Researcher: The target is the contact-dependent growth inhibition system immunity protein from Brenneria.

Target sequence: MFSRLIPLWAKSNKQKYSSVKTLIGVFFGPDYDIFGQDINEIMINYTSTVNDASRAILRDQLNALLDIQDDAELDSIMSELAENQFRPEPWGETWRSYLSKIKNYLV

Starting minibinder: MKKKREWKWVKLTVRKEDVNEETLIKALKKALKNQGEKPPITIIKRLAKYFTIVLKNDGAHMEGDTVTVELKFLVN

Here is the predicted structure of the unmutated complex.
Amino acid sequence: MFSRLIPLWAKSNKQKYSSVKTLIGVFFGPDYDIFGQDINEIMINYTSTVNDASRAILRDQLNALLDIQDDAELDSIMSELAENQFRPEPWGETWRSYLSKIKNYLV
Amino acid sequence: MKKKREWKWVKLTVRKEDVNEETLIKALKKALKNQGEKPPITIIKRLAKYFTIVLKNDGAHMEGDTVTVELKFLVN
């Protein structure tokens, strides 16, 4: 009757990678140009705007994504997180190179 | 003049319960005026939209009733 215990937090991708989803939706969203013209400028803005805890959480989620060996699996997850609002190719990146580049701004 | 992107800064302090777009538009206008800045209202509205999301996230990691952040943005 009260099987609310079933919900293993199966860790939907949006929950598991919520900070990555926020970065893409806010800083790389349709209005990204207010934060910067390229990944470098946007990430400098991001890191100056959010606090240390937020940056650490994002770094952990990026590491988890980059540990995914299968590029098709990574693409599927990232496409879900981006919700059709961001693709790395127009920026000259793949999902893997984009995530690696983002991670380098996080200490 | 040639289109040139200039970085601007604004520092906000707001109560966590007041983090919403309408309040942030007012707070941004006040803060920017105090810094001698007068960006277009369209820029302010865009900042308020995205800053609301950022401040709600960061507010969960800060002590007290208020949240303070510095925001850097580009103006046309």
């Amino acid at each position: 009757m009260f099987s609310r215990l079933i919900p293993l937090w199966a860790k939907s991708n949006k929950q598991k990678y919520s900070s990555v989803k926020t970065l893409i939706g806010v800083f790389f969203g349709p209005d990204y140009d207010i934060f910067g013209q390229d990944i470098n400028e946007i990430m400098i803005n991001y890191t100056s705007t959010v606090n240390d805890a937020s940056r650490a959480i994002l770094r952990d989620q990026l590491n988890a994504l980059l540990d995914i060996q299968d590029d098709a699996e990574l693409d599927s997850i990232m496409s879900e997180l981006a919700e059709n609002q961001f693709r790395p190719e127009p920026w000259g990146e793949t999902w893997r190179s984009y995530l690696s580049k983002i991670k380098n701004y996080l200490v | 003049m040639k289109k040139k992107r200039e970085w601007k800064w604004v520092k906000l302090t707001v109560r966590k319960e007041d983090v919403n777009e309408e309040t942030l538009i007012k707070a941004l206008k006040k803060a920017l005026k105090n810094q001698g800045e007068k960006p277009p209202i369209t820029i302010i509205k865009r900042l308020a939209k995205y800053f609301t999301i950022v401040l709600k996230n960061d507010g969960a990691h800060m002590e007290g009733d208020t949240v303070t952040v510095e925001l850097k943005f580009l103006v046309n």

Modeller: All structures and effects here are computed by a prediction model, and real binding may differ.

Researcher: What does W7S do? The binder's Trp7, in strand 1, rests against target Phe35, Gly36 and Glu41.

Modeller: Predicted binding is weaker, and the model cannot place the binder with confidence. Serine is probably too small to replace the broad indole surface. The starting design stays.

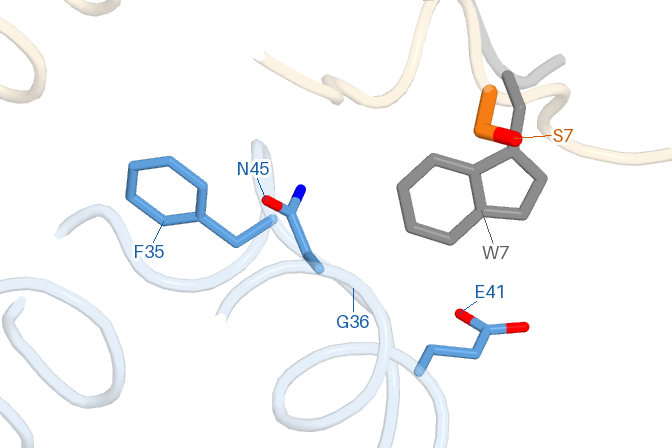
W7S overlaid on the earlier pose near target Phe35, Gly36, Glu41 and Asn45, with the old side chain gray, the new orange and target residues blue. These views use one predicted model apiece and draw its polar contacts as dashes; the discussion ignores those that don't recur across predictions.

Researcher: And F73R, in strand 3, where phenylalanine grazes target Ile34?

Modeller: It is predicted to be neutral and is not kept. Arginine only brushes target Ile34 and Asn45, so this side chain seems peripheral.

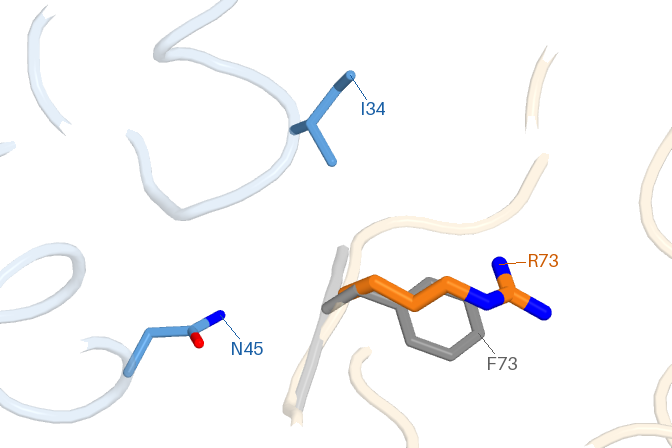
F73R beside target Ile34 and Asn45.

Researcher: What about N57K+F73S? Asn57, in helix 2, just reaches target Ser54, and Phe73 skims target Ile34.

Modeller: The predicted effect is negative, with no reliable pose, so both are dropped. Such faint original contacts don't explain the loss.

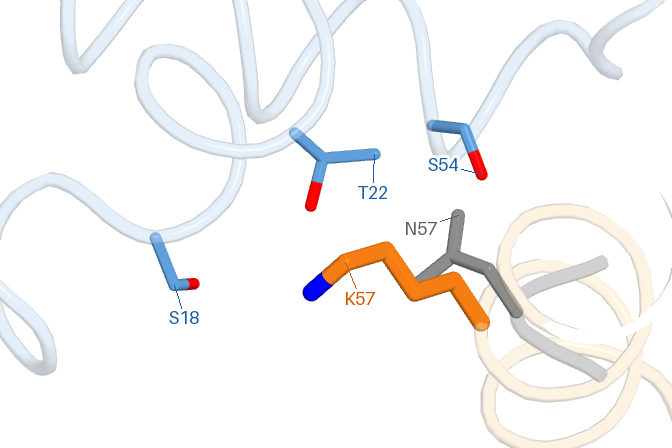
N57K near target Ser18, Thr22 and Ser54.

Researcher: How does V54L+G59M fare? Val54, in helix 2, meets target Phe27, while Gly59, in the following loop, has no steady partner.

Modeller: Predicted affinity increases, making this the best design so far. Leu54 keeps the contact. Met59 lies against target Thr22, Val50 and Ser54, and its backbone hydrogen bonds to target Asn51. Methionine plausibly fills space that glycine left empty, though this mutant cannot separate the substitutions.

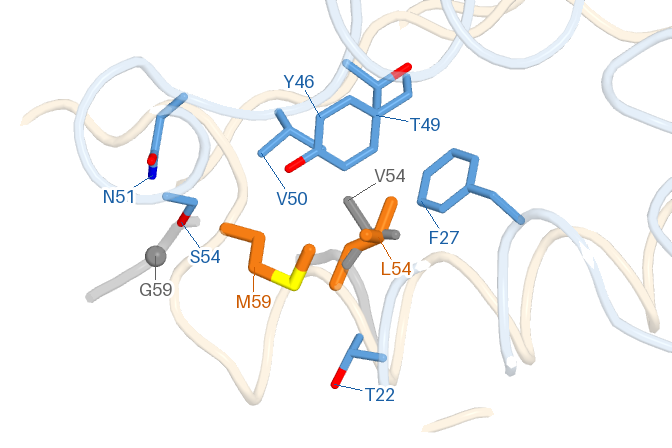
V54L+G59M, with the old binder overlaid on the new pose, near target Thr22, Phe27, Val50, Asn51 and Ser54.

Researcher: Next door is A60V. Alanine's backbone hydrogen bonds to target Asn51.

Modeller: This mutant is more likely to bind, by the model, and is carried forward. The bond remains and no new contact explains the gain. A branched side chain may stiffen the loop.

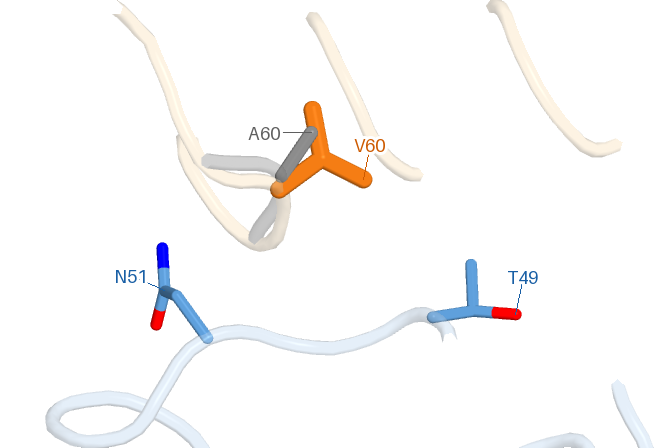
A60V beside target Thr49 and Asn51.

Researcher: Then V60A+F73L? Val60 makes that backbone bond, and Phe73 now sits against target Ile34.

Modeller: Predicted binding is much weaker, so neither stays. Ala60 retains the bond, but Leu73 hardly reaches target Ile34, and binder Leu74 leaves target Gly36. Undoing the valine probably costs something, and looser strand packing may add to it.

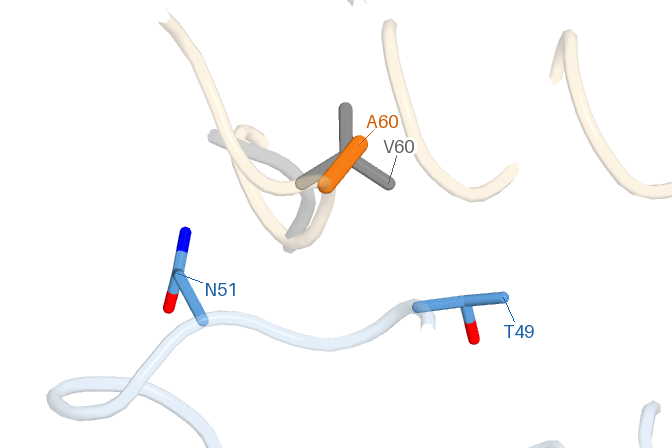
V60A beside target Thr49 and Asn51.

Researcher: What happens with Y50K? This helix 2 tyrosine contacts target Val26, Asp31 and Phe35, and hydrogen bonds to that aspartate.

Modeller: The predicted effect is positive, and it becomes the best design so far. Lys50 touches the same residues and hydrogen bonds to the backbone of target Val26 and Pro30. Its carbon chain apparently replaces the ring's packing, while its amine suits backbone carbonyls and the acidic surroundings.

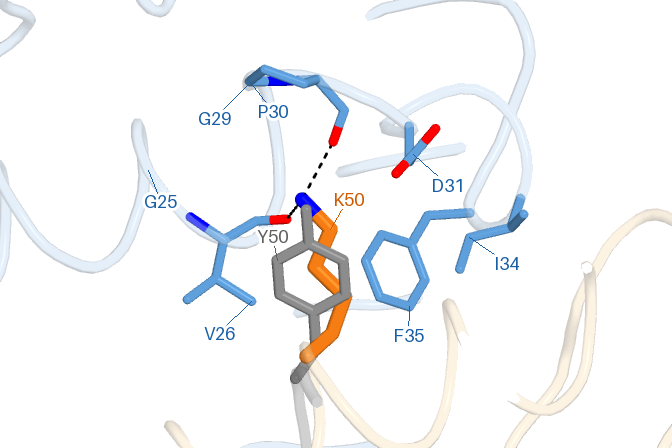
Y50K among target Val26, Pro30, Asp31 and Phe35.

Researcher: And I25V+F73V? Ile25, in helix 1, makes no lasting target contact, and Phe73 grazes target Ile34.

Modeller: Predicted affinity decreases, and the pair is discarded. Val73 packs against target Ile34 and Phe35, but binder Arg46 loses target Ile34, and Lys50 stops packing against target Asp31. Smaller side chains may shift how helix 2 sits.

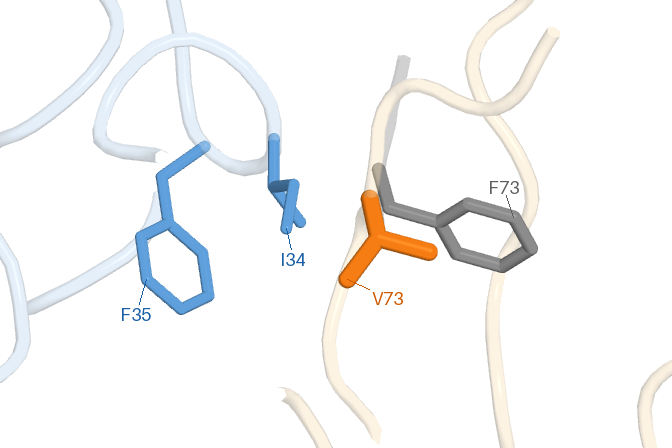
F73V beside target Ile34 and Phe35.

Researcher: What of V69I+L74K, both in strand 3? Val69 brushes target Thr49. Leu74 pairs backbones with target Ile34 and contacts it, Gly36 and Gln37.

Modeller: The mutant is predicted to be strongly deleterious and is set aside. Ile69 has no stable contact, and Lys74 loses the backbone pairing, only skimming target Asp33 and Gln37. I suspect the lysine, although both changed together.

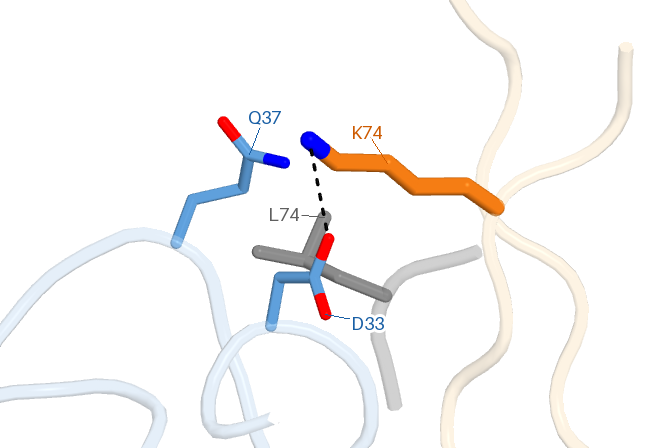
L74K, with the old binder overlaid on the new pose, near target Asp33 and Gln37.

Researcher: How about L54I+L71Y? Leu54 covers target Val26 and Phe27, while Leu71, in strand 3, scarcely meets target Thr49.

Modeller: It is far less likely to bind, by the model, so both leucines stay. Ile54 keeps those partners and Tyr71 reaches target Phe35, but binder Met59 loses target Ser54. Altered branching or a bulky ring might disturb the fit; the contacts hardly explain so large a drop.

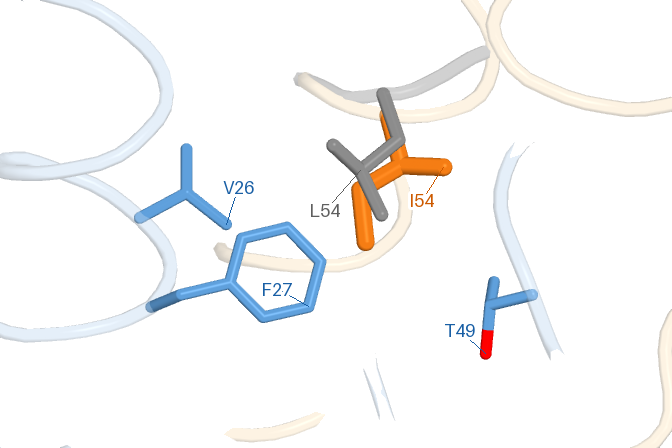
L54I near target Val26, Phe27 and Thr49.

Researcher: And R46H+V69Y? Arg46, in helix 2, leans on target Asp31 and Ile34 and forms a salt bridge with the aspartate. Val69 brushes target Thr49.

Modeller: Predicted binding is weaker, and neither is adopted. Tyr69 packs against target Thr49 and hydrogen bonds to its backbone. His46 hydrogen bonds to target Asp31 but loses the salt bridge and the Ile34 contact. Shorter, mostly uncharged histidine may suit this patch poorly.

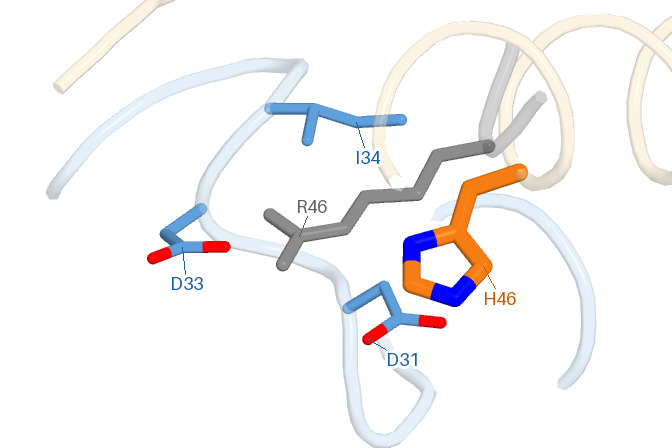
R46H near target Asp31, Asp33 and Ile34.

Researcher: What does F51L+N57Q do? Both are in helix 2, and neither now touches the target steadily.

Modeller: The pair is predicted to be beneficial, giving a new best design so far. Gln57 hydrogen bonds to target Thr22, probably thanks to its longer reach. Leu51 stays off the interface, but binder Leu71 settles against target Phe35 and Thr49, so internal repacking may contribute.

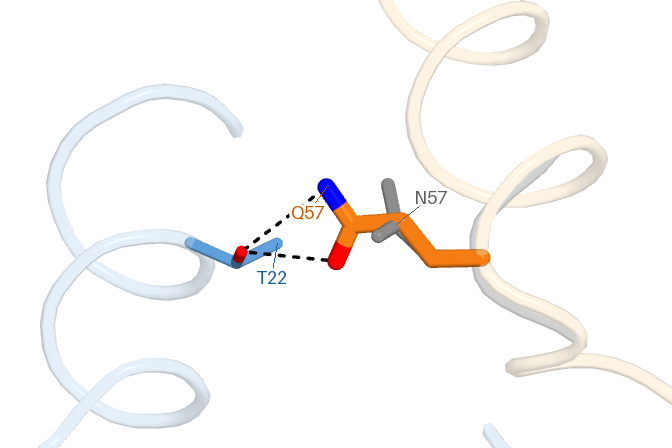
N57Q beside target Thr22.

Researcher: And L74K alone? Leucine pairs backbones with target Ile34 and lies against it and Gly36.

Modeller: Predicted affinity decreases sharply, so leucine stays. Lys74 gives up those contacts and merely grazes target Gln37. This substitution suffices for a large predicted loss, suggesting the site favors a nonpolar side chain.

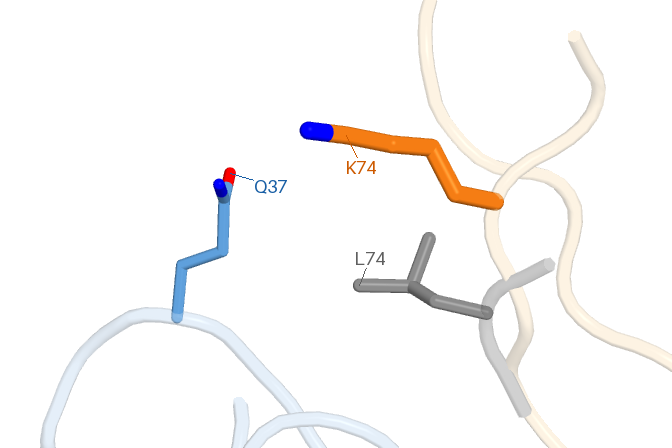
L74K, with the old binder overlaid on the new pose, near target Gln37.

Researcher: What about R46K+H61D? Arg46 holds target Asp31 and Ile34, and His61, in strand 2, lightly touches target Asn51.

Modeller: The predicted effect is negative, and the mutant is dropped. Lys46 preserves the packing and salt bridge, while Asp61 skims target Ala53. Binder Met59 loses target Thr22, Val50 and its backbone pairing with Asn51, so the nearby aspartate may unsettle the loop.

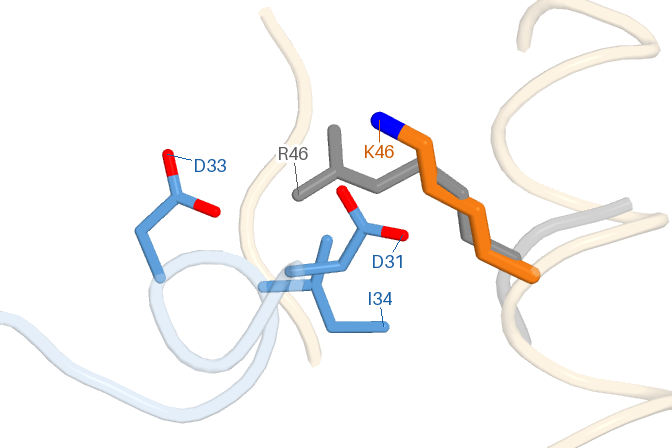
R46K near target Asp31, Asp33 and Ile34.

Researcher: How does M59T compare? Methionine spans target Thr22, Val50 and Ser54 and pairs backbones with target Asn51.

Modeller: It is less likely to bind, by the model, and methionine is retained. Thr59 holds only target Ser54, by packing and a backbone hydrogen bond. It seems too short to span this patch.

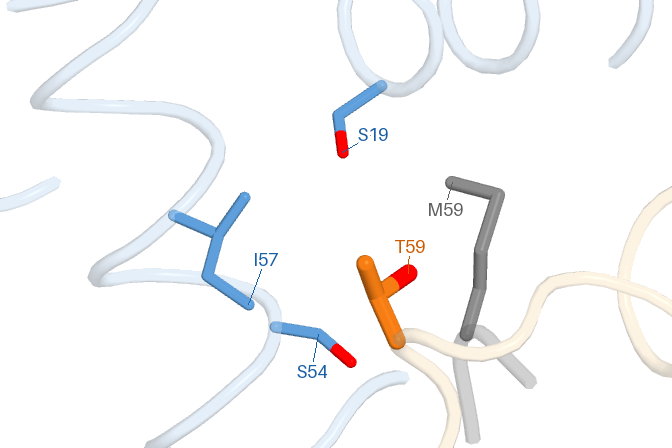
M59T, with the old binder overlaid on the new pose, near target Ser19, Ser54 and Ile57.

Researcher: And K45E+L74K? Lys45, in helix 2, has no steady target partner, while Leu74 holds target Ile34 and Gly36.

Modeller: Predicted binding is much weaker, so both are rejected. Glu45 stays off the interface. Lys74 keeps its packing and backbone pairing with target Ile34, adding a hydrogen bond to target Gln37 and a salt bridge to Glu41, but loses Gly36. Exposed polar bonds may not repay the lost leucine packing.

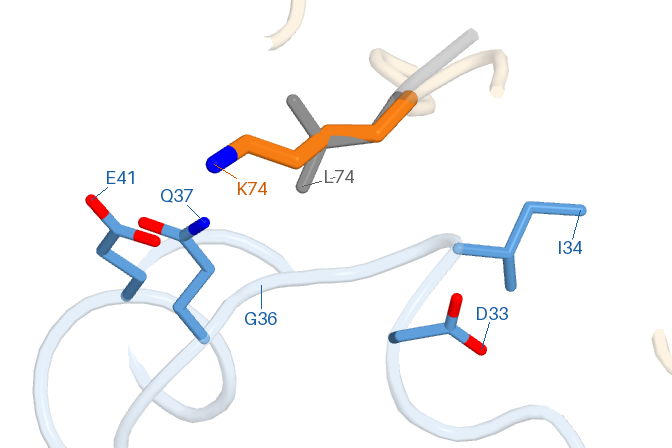
L74K among target Ile34, Gly36, Gln37 and Glu41.

Researcher: What of T23S+E70T? Thr23, in helix 1, lacks a steady target contact, and Glu70, in strand 3, skims target Ser48 and Thr49.

Modeller: Predicted affinity decreases, and neither is kept. The contacts of both positions are unchanged. Binder Leu54 loses target Val26 while Gln57 gains packing on target Thr22, but the cause is unclear.

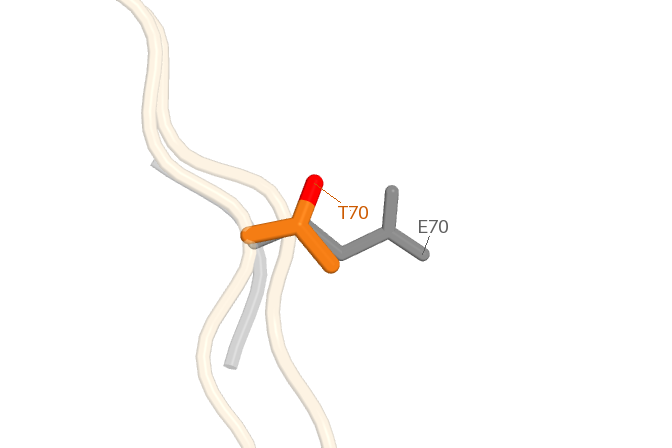
E70T, with no target residue close enough to be drawn.

Researcher: And H61D+L74K? His61 grazes target Asn51, and Leu74 sits on target Ile34 and Gly36.

Modeller: It is predicted to be deleterious and is not adopted. Asp61 packs against target Asn51, but binder Val60 loses its backbone bond there. Lys74 again holds target Ile34 and bonds to Gln37 and Glu41 while leaving Gly36, which fits a preference for leucine.

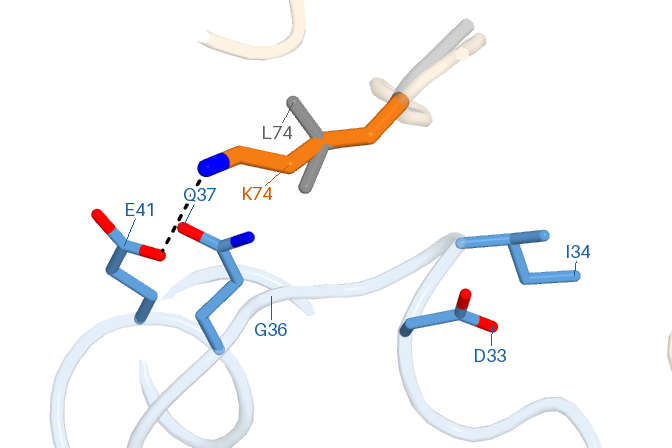
L74K near target Ile34, Gly36, Gln37 and Glu41.

Researcher: Which design is best overall?

Modeller: The one carrying Y50K+F51L+V54L+N57Q+G59M+A60V. Its predicted binding is far stronger than the starting design's, and its interface is confidently modelled.

Its sequence is: MKKKREWKWVKLTVRKEDVNEETLIKALKKALKNQGEKPPITIIKRLAKKLTILLKQDMVHMEGDTVTVELKFLVN

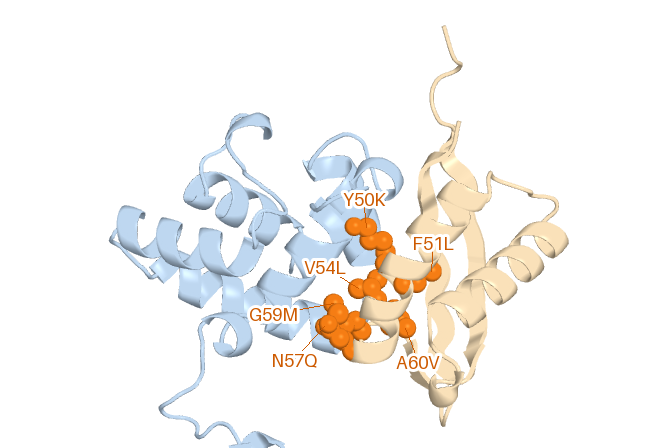
The final complex, with the target pale blue, the binder pale orange and side chains that differ from the start as orange spheres.

Researcher: What does this target want from a binder?

Modeller: The predictions favor nonpolar cover for target Ile34, Phe35 and Gly36, from a large aromatic at binder position 7 and leucines at 47, 71 and 74, the last also pairing backbones with Ile34. Around target Asp31 they favor long, positive side chains, Arg46 and Lys50. Binder Ile53 and Leu54 cover the target's Val26 and Phe27 patch, and Gln57 reaches target Thr22. The binder loop does best with a long nonpolar Met59 and a branched Val60, its backbone bonded to target Asn51.

They disfavor serine at binder position 7, threonine at 59 and lysine at 74, even when that lysine finds a salt bridge. Aspartate at 61 and smaller residues at 73 are also suspect, though they appear only in paired substitutions.